# Reshaping an antibody interface against a glutaredoxin

The starting design is an antibody Fv modelled on a glutaredoxin from an Acidobacteriota bacterium. All structures and binding effects described here are predictions, and none come from measurement.

Target sequence: MSSELKQQVEDLIVNNPVHVFMKGTPEWPQCGFSKATCDALRSIDVQFTATNVLEDLDDYRATLLDVAAWPTIPQVFIGGDFVGGCDIVLEMLRNGELEEKIGALTEE

Starting design: VH: EVQLQESGPSLVKPSQTLSLTCSVTGDSIDDDIWSWIRKFPGNKLEYMGYIDDDGYTFYHPSLKSRISITRDTSKNQYYLQLNSVTTEDTATYYCARYGDDYWGQGTSVTVSS VL: DIVLTQSPATLSVTPGDSVSLSCRASQSVSTILHWYQQKSHESPRLLIKYADELDSGIPSRFSGSGSGTDFTLSINSVETEDFGMYFCQQSRGPVPTFGGGTKLEIK

Modelled complex:
């Protein structure tokens, strides 16, 4: 199960230009950190995909810790790269790095 | 407004377990991330670990074998347990909310025979 | 771990002087670096978050700057209540770390 989940997580990261692992869904976030992360992406009009980790929380946490070396939820991946959790994404929005990272996707 | 207060023993013998309590008012501990931080003699600060809104814990790798952070949401308290202490664990221990300005006043713990 | 090196270790000044304290990170932390003050017998007090954002209630004589690996805390016209320890802290990595501190003391 966990090696199958790791492959699924890696596929989501590679196949989606912007992917968010979160508690809940973008329509109904289940924690303030997950909600704030979605709001930050929406504020710069970014389309993104999401995985609700609450469906298998312990396995997702273990898998994401292995993949990204990051212990908390949410986790944002852009262009296959781990970007950060909520606090980091909010600061990247404030300092302009989030828009730069997103803009880099369209130069391909 | 959020307030945090540490409580526990000020003196612990080597090889024993240090147990501290952080009492929180003005916020629910199941809504945020709550930390333990210590300051050694000589003013070095070490981030020991935290417990998040789901009860998931993260520990500094150097402490992982002997640290435990737990919580009781009905009492709005979270706890530090540090096993097998030595004199090098002598420090002031702080509880704090992760990422902002809410710190407890600190509790001084001496590990001595 | 990301190592933060603060300099100088001690800074002796007269009230009214303006000072700058340095924090250098062993790898880039972007702007995810914070500054704390700790006076004798008190808990740490957040001054600056995210390199340059003054925390609520902090006097405007404090300011921060920097990005990446080099950061500065500035105090314009030091007041007697400003003497104490100053620490930088990063939260860009999964393990938050603190600098070794700068002691600001009266000359």
């Amino acid at each position: 199960m966990s090696s199958e989940l790791k492959q699924q997580v890696e596929d989501l990261i590679v196949n989606n230009p912007v992917h968010v692992f979160m508690k809940g869904t973008p329509e109904w976030p289940q924690c303030g950190f997950s909600k704030a992360t979605c709001d930050a992406l929406r504020s710069i009009d970014v389309q993104f995909t999401a995985t609700n980790v609450l469906e298998d929380l312990d396995d997702y946490r273990a898998t994401l810790l292995d993949v990204a070396a990051w212990p908390t939820i949410p986790q944002v991946f852009i262009g296959g790269d781990f970007v950060g959790g909520c606090d980091i994404v909010l600061e990247m929005l404030r300092n302009g790095e989030l828009e730069e990272k997103i803009g880099a996707l369209t130069e391909e | 407004e959020v307030q945090l207060q540490e409580s526990g023993p000020s003196l612990v013998k080597p090889s024993q377990t240090l147990s501290l309590t952080c009492s929180v008012t003005g916020d629910s501990i199941d809504d945020d991330i709550w930390s333990w931080i210590r300051k050694f003699p000589g003013n070095k600060l070490e981030y020991m670990g935290y417990i998040d809104d789901d009860g998931y814990t993260f520990y500094h790798p150097s402490l992982k074998s002997r640290i435990s952070i737990t919580r009781d949401t009905s009492k709005n308290q979270y706890y530090l347990q540090l096993n097998s202490v030595t004199t090098e664990d002598t420090a002031t221990y702080y509880c704090a909310r992760y990422g902002d300005d809410y710190w407890g006043q600190g509790t001084s713990v001496t590990v001595s025979s | 771990d990301i190592v933060l090196t603060q300099s100088p270790a001690t800074l002796s000044v007269t009230p009214g002087d303006s000072v700058s304290l340095s924090c250098r990170a062993s790898q880039s932390v972007s702007t995810i670096l914070h500054w704390y003050q700790q006076k004798s017998h008190e808990s740490p007090r957040l001054l600056i978050k995210y390199a340059d954002e003054l925390d609520s209630g902090i006097p405007s004589r404090f300011s921060g700057s920097g990005s990446g690996t080099d950061f500065t805390l500035s105090i314009n016209s030091v007041e007697t209540e400003d003497f104490g320890m100053y620490f930088c802290q990063q939260s860009r990595g999964p393990v938050p770390t603190f600098g070794g501190g700068t002691k600001l003391e009266i000359k």

Numbering runs sequentially along each chain, without an antibody numbering scheme. Binder residues are labelled heavy or light; all others belong to the target.

In CDR-H2, heavy D52, D53 and D54 form salt bridges with a basic patch made of target K23 and R61. Nearby, heavy I33 rests on target F33, heavy Y50 on T72, heavy Y56 on R61 and P71, and heavy F58 on P71.

The light chain faces a helical, largely acidic surface. Light S30 hydrogen-bonds to target E97 and light T31 to E91 and N95, while light I32 lies against I88 and E91. Light Y50 covers E91 and makes a backbone hydrogen bond to R94, which also pairs with light D52. Light R92 reaches V83 and I88, and light P94 meets W70.

Each round alters the parent sequence, meaning the best design so far.

## Round 1: light S30Y and I32L

Scoring of this pair against the target places its predicted binding far below that of the parent sequence, which is retained. Light S30 bonds to target E97 in the parent, and light I32 fits against I88 and E91. Tyrosine may be too bulky for the serine's site, but the variant has no reliable pose to confirm this.

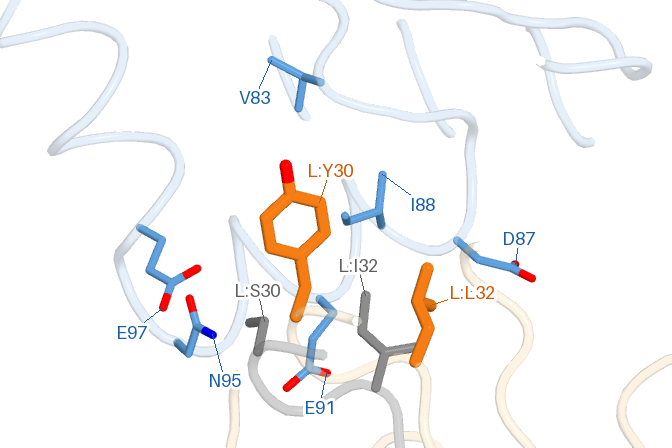
Light I32L and S30Y near target I88, E91 and E97, with old side chains gray, new ones orange and target residues blue. Each close-up shows one of several predicted models, with close polar atoms joined by dashes; some don't hold up in repeat predictions, and the text doesn't count them.

## Round 2: heavy D32E, D52G and Y56S; light I32L

Here the changes sharply lower predicted binding and are dropped. No dependable pose emerges. Glycine cannot keep the salt bridge from heavy D52 to target R61, and serine lacks the ring that heavy Y56 lays against that arginine, so losing hold of R61 is a plausible cause.

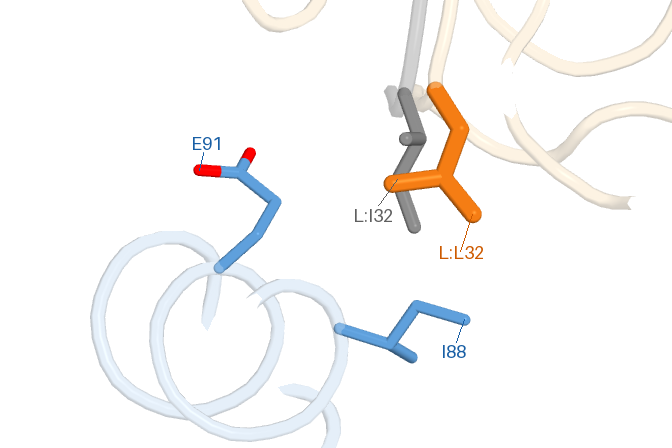
Light I32L beside target I88 and E91, with the variant laid onto the parent's pose.

## Round 3: light Y50F and D52E

Scoring these changes suggests much poorer binding, so the parent stays. Both look conservative: light Y50, over target E91, loses a hydroxyl, and light D52, paired with R94, gains a methylene. The variant's placement is uncertain, but this site may demand precise geometry.

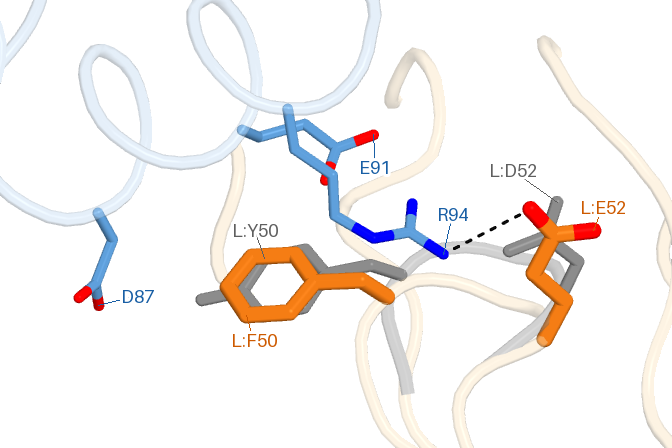
Light Y50F and D52E near target D87, E91 and R94.

## Round 4: heavy D54E and Y56Q; light S30N

This set ranks far below the parent sequence in predicted binding and is discarded. It lengthens the acid bridging target K23 and R61, removes the ring on R61 and P71, and enlarges the partner of E97. Without a trustworthy pose, any of these could be responsible.

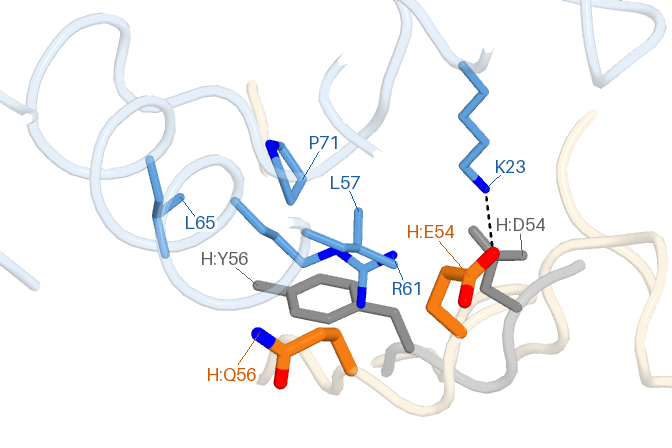
Heavy D54E and Y56Q near target K23, R61 and P71.

## Round 5: heavy Y56R; light Y50W, D52T and G93L

Here the changes greatly reduce modelled binding, and none is kept. The pose is unresolved. Arginine at heavy 56 could repel target R61, while threonine at light 52 gives up the charge that pairs with R94.

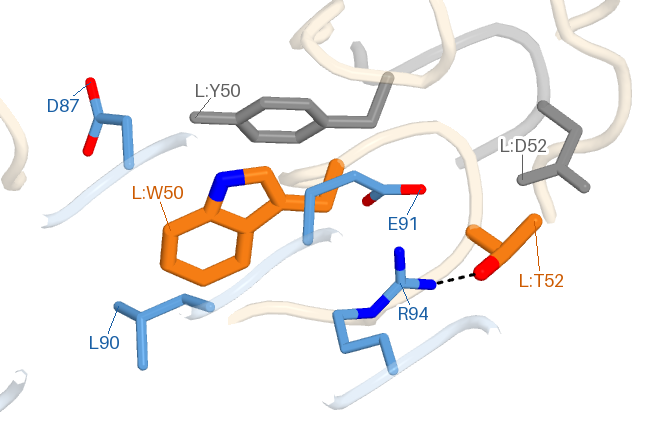
Light Y50W and D52T near target D87, E91 and R94.

## Round 6: heavy G99S; light E53Q and R92I

Scoring this combination suggests better binding, and it becomes the parent sequence. Light E53 only grazes target R94, whereas light Q53 lies against it and hydrogen-bonds to E91. Removing a negative charge beside E91 may help. Light I92 gives up the arginine's bond to the V83 backbone, and heavy S99 just reaches D87. Elsewhere, heavy Y50 replaces heavy Y56 on P71, and light I32 leaves I88. No single change can claim the gain.

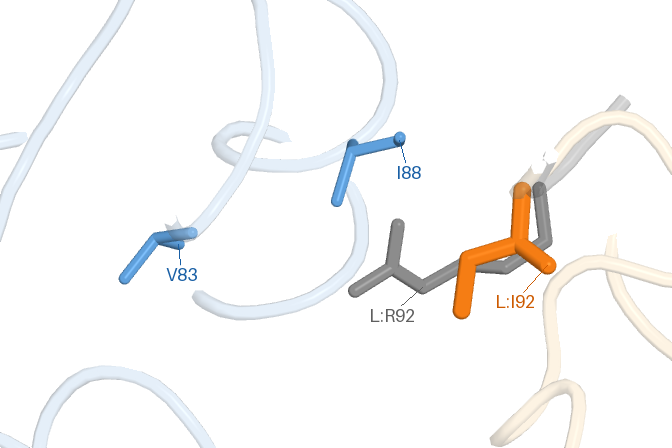
Light R92I beside target V83 and I88.

## Round 7: heavy I33Y; light G93S

Scoring of this pair puts predicted binding above the parent's, and both changes carry forward. Heavy Y33 keeps the isoleucine's contact with target F33 and extends to T72, although heavy Y50 leaves P71. Light S93, like the glycine, only brushes W70. The broader aromatic surface is a likely contributor, though it is not tested alone.

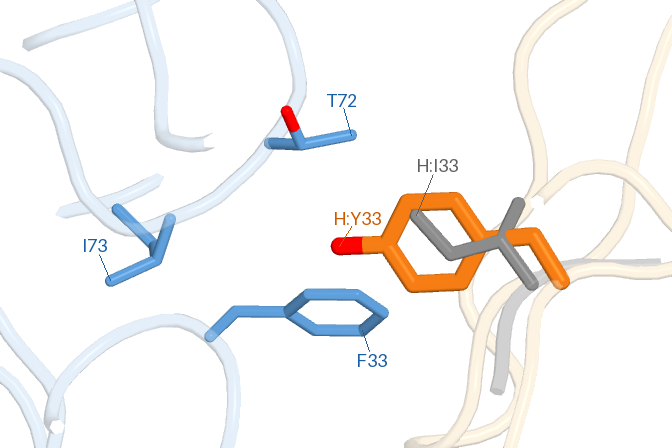
Heavy I33Y beside target F33, T72 and I73.

## Round 8: heavy F58V; light I32M, D55E and S91T

Here the changes raise predicted binding, giving a new parent sequence. Light M32 spans target D87, I88 and E91, where isoleucine reaches only E91, perhaps because a longer, flexible chain follows the helix better. Heavy V58 stays on P71, heavy Y56 returns to it, and heavy D52 gains a salt bridge to K23. Light E55 and T91 make no lasting contact, and their share is unknown.

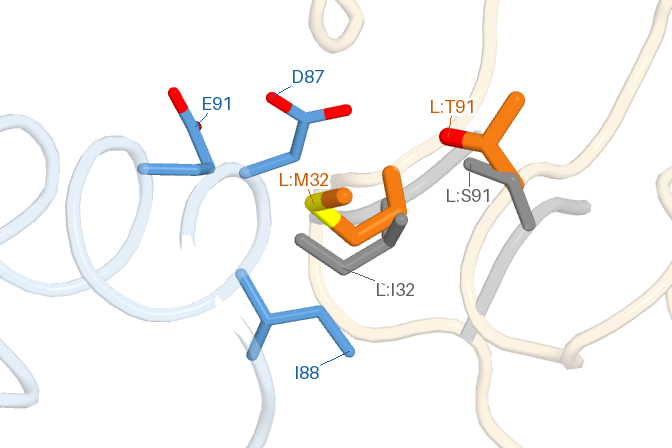
Light I32M and S91T with target D87, I88 and E91.

## Round 9: heavy D54Y and Y56K; light Q53E

Scoring these changes suggests far weaker binding, and the parent stands. No pose is convincing, but charge offers an explanation: the acid bridging target K23 and R61 disappears just as a lysine arrives near R61. Light 53 also reverts to its earlier glutamate.

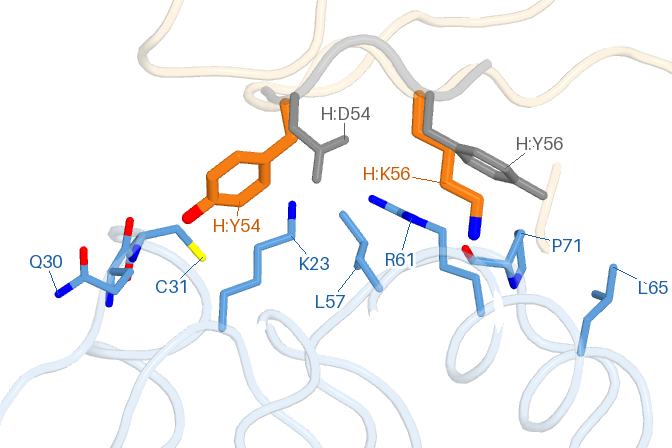
Heavy D54Y and Y56K near target K23, R61 and P71, with the variant laid onto the parent's pose.

## Round 10: heavy Y50T; light Y50A

Predicted binding for this pair falls far below that of the parent sequence, so both tyrosines stay. Heavy T50 loses contact with target T72. Light A50 keeps the backbone hydrogen bond to R94 but no longer covers E91. The small side chains probably leave gaps where the rings sit.

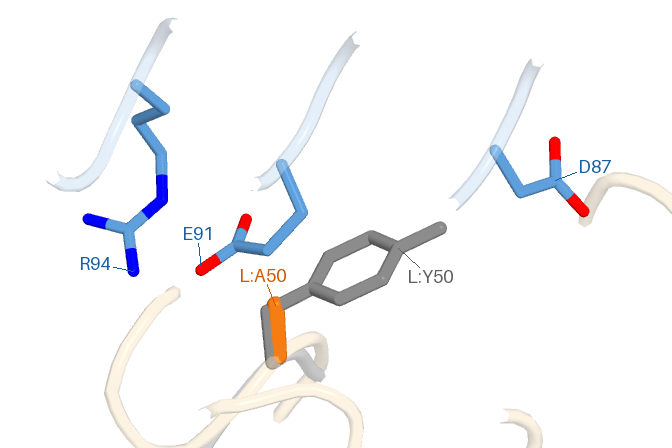
Light Y50A near target D87, E91 and R94.

## Round 11: heavy Y33H and D53Y

Here the pair lowers computed binding steeply and is set aside. Heavy H33 still meets target F33 but loses T72 and the bond that the parent's tyrosine now makes to the I73 backbone. Heavy Y53 lies against K23, C31 and F33, yet trades its K23 salt bridge for a hydrogen bond, and heavy D52 also loses its bridge to K23. The added packing apparently cannot repay these losses.

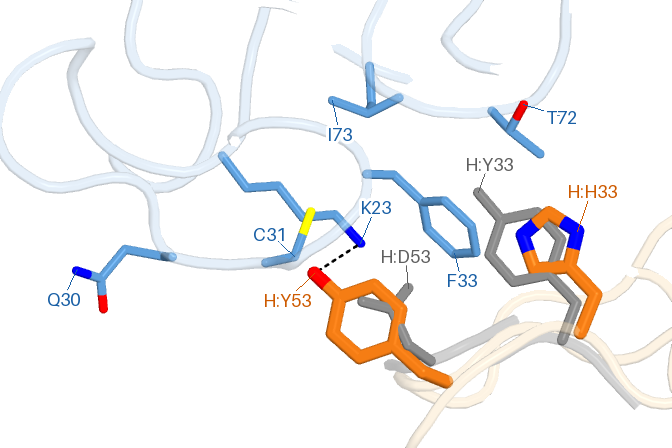
Heavy D53Y and Y33H among target K23, C31, F33, T72 and I73.

## Round 12: heavy Y56W; light M32R and P94I

Scoring this set suggests much poorer binding, leaving the parent unchanged. Arginine might seem suited to target D87 and E91, but the methionine it replaces also covers nonpolar I88. Losing light P94 could reshape the loop on W70 and P71, and tryptophan could crowd R61. With no settled pose, these remain guesses.

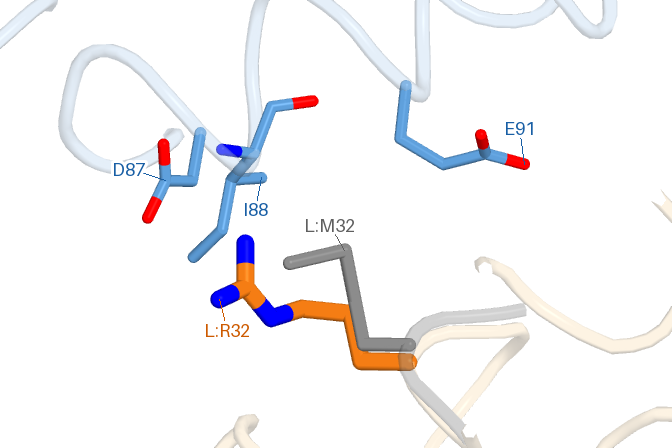
Light M32R near target D87, I88 and E91.

## Round 13: heavy D53L; light T31N and Y50R

Scoring of these changes places predicted binding far beneath the parent's, and they are rejected. The variant cannot be placed reliably. Leucine cannot form a salt bridge with target K23, and the light changes may disturb the threonine's bonds to E91 and N95 while removing the ring over E91.

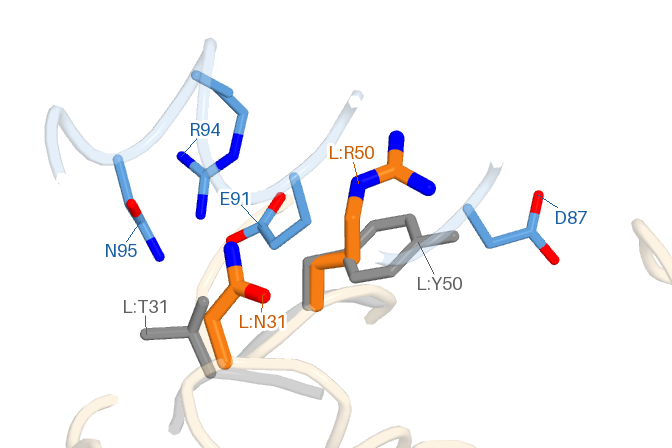
Light Y50R and T31N near target E91, R94 and N95, with the variant laid onto the parent's pose.

## Round 14: heavy T57A and D100G; light V29I

Here the changes improve predicted binding and enter the parent sequence. None of these positions steadily touches the target, before or after. Elsewhere, heavy D53 gains contact with target F33 and light S30 bonds to N95, while heavy Y33 loses I73, heavy D52 loses K23 and heavy Y56 loses P71. These contacts do not explain the gain, which may arise indirectly through loop shape.

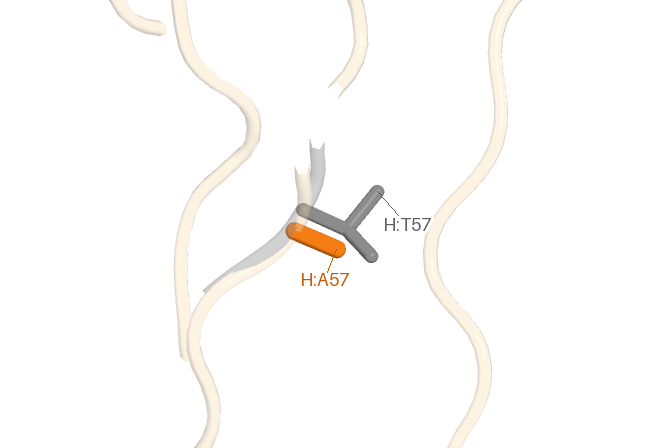
Heavy T57A, with no target residue close enough to be drawn.

## Round 15: heavy D54A; light T31S, I92L and S93D

Scoring this combination suggests far poorer binding, and it is not adopted. Light S31 preserves the threonine's contacts, and light 92 and 93 remain marginal. Heavy A54, however, loses the salt bridges to target K23 and R61, making it the likeliest cause.

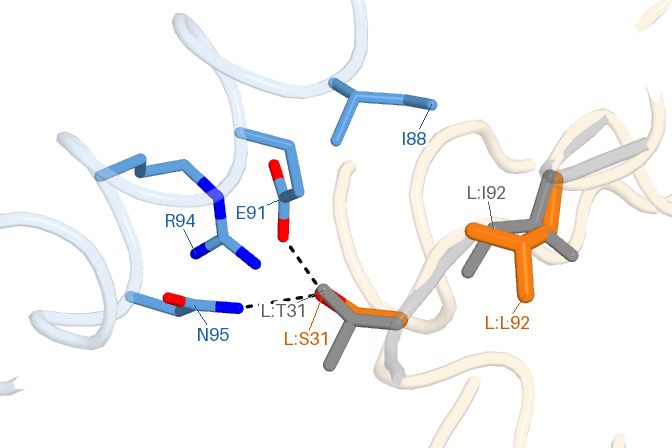
Light T31S and I92L near target I88, E91 and N95.

## Round 16: light M32L, Q53R and S93W

This set ranks far below the parent sequence in modelled binding and is dropped. Light R53 gains a salt bridge to target E91 but leaves R94, light L32 holds only I88, and light W93 skims A69. Neighbours lose out too: light S30 its bond to N95, light T31 its packing on E91, and light Y50 its bond to R94. A new charge pair seems poor compensation.

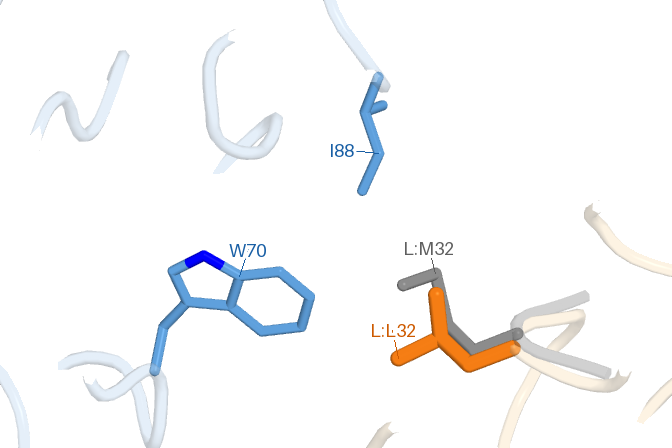
Light M32L near target W70 and I88, with the old binder laid onto the new pose.

## Round 17: heavy D54E; light S30K and Y50K

Here the changes strongly lower expected binding, so the parent remains. Heavy E54 keeps target K23 but loses R61, suggesting that length matters as well as charge. Light K50 gains a salt bridge to D87, but light K30 forfeits the hydrogen bonds to N95 and E97, and light T31 also loses N95.

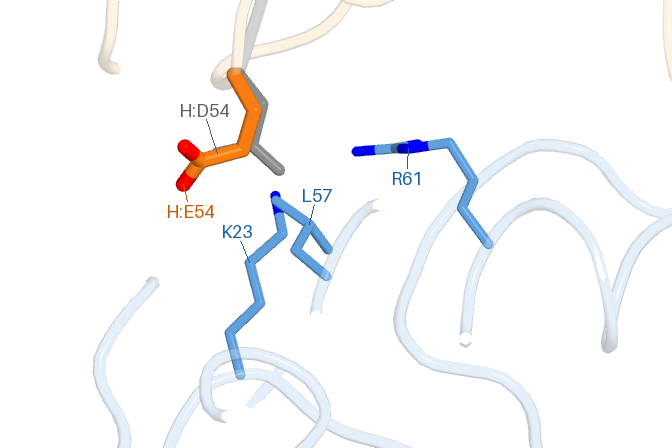
Heavy D54E near target K23, L57 and R61.

## Round 18: heavy Y33S; light Y50L and D52E

Scoring these changes suggests much weaker binding, and none carries forward. Heavy S33 scarcely reaches target F33 and loses T72. Light L50 still covers E91, but both the backbone bond to R94 and the salt bridge from light 52 vanish. Losses on both chains probably contribute.

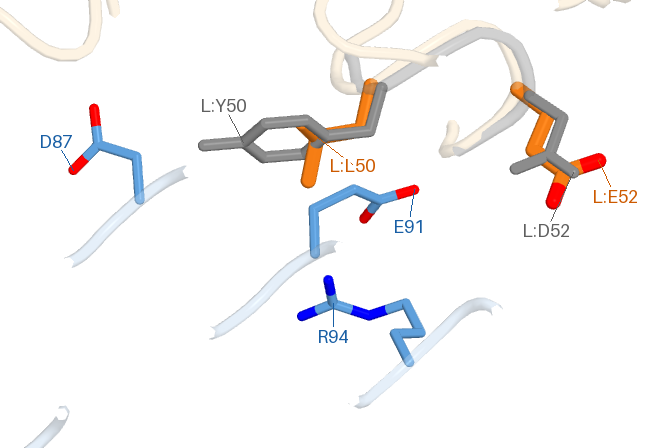
Light Y50L and D52E near target D87, E91 and R94.

## The resulting design

The best design comes from round 14 and is predicted to bind far better than the start, with a confidently modelled interface. It carries heavy I33Y, T57A, F58V, G99S and D100G, and light V29I, I32M, E53Q, D55E, S91T, R92I and G93S.

Final sequence: VH: EVQLQESGPSLVKPSQTLSLTCSVTGDSIDDDYWSWIRKFPGNKLEYMGYIDDDGYAVYHPSLKSRISITRDTSKNQYYLQLNSVTTEDTATYYCARYSGDYWGQGTSVTVSS VL: DIVLTQSPATLSVTPGDSVSLSCRASQSISTMLHWYQQKSHESPRLLIKYADQLESGIPSRFSGSGSGTDFTLSINSVETEDFGMYFCQQTISPVPTFGGGTKLEIK

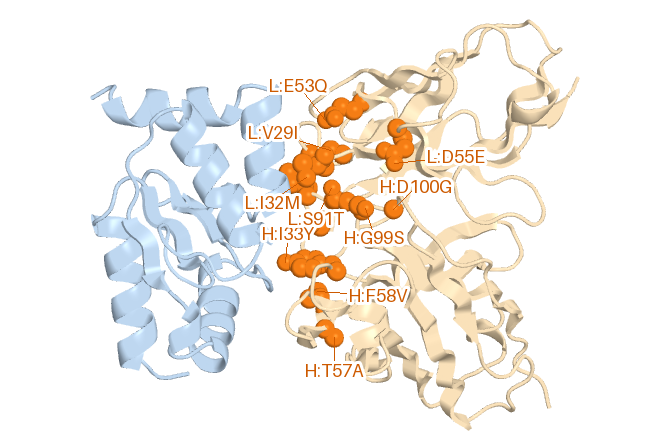
The whole final complex, with the target pale blue, the binder pale orange and side chains that differ from the start as orange spheres.

## What this target wants from a binder

Every round combines changes, so preferences at single positions are inferences. On the heavy chain, the predictions favor aspartates at 52, 53 and 54 facing target K23 and R61. They also favor tyrosines at heavy 33, 50 and 56 to cover F33, T72 and R61, while valine at heavy 58 suffices for P71.

On the light chain, they favor small hydroxyl side chains at 30 and 31 for target E91, N95 and E97, and methionine at light 32 across D87, I88 and E91. Light Y50, D52 and Q53 together hold target E91 and R94, and light P94 sits on W70 and P71.

The predictions argue against shrinking the interface tyrosines, removing or lengthening the bridging aspartates, and adding lysine or arginine merely because the target surface is acidic. Every variant that replaces heavy D54, heavy Y56 or light Y50 fares far worse, even when the substitute looks chemically similar.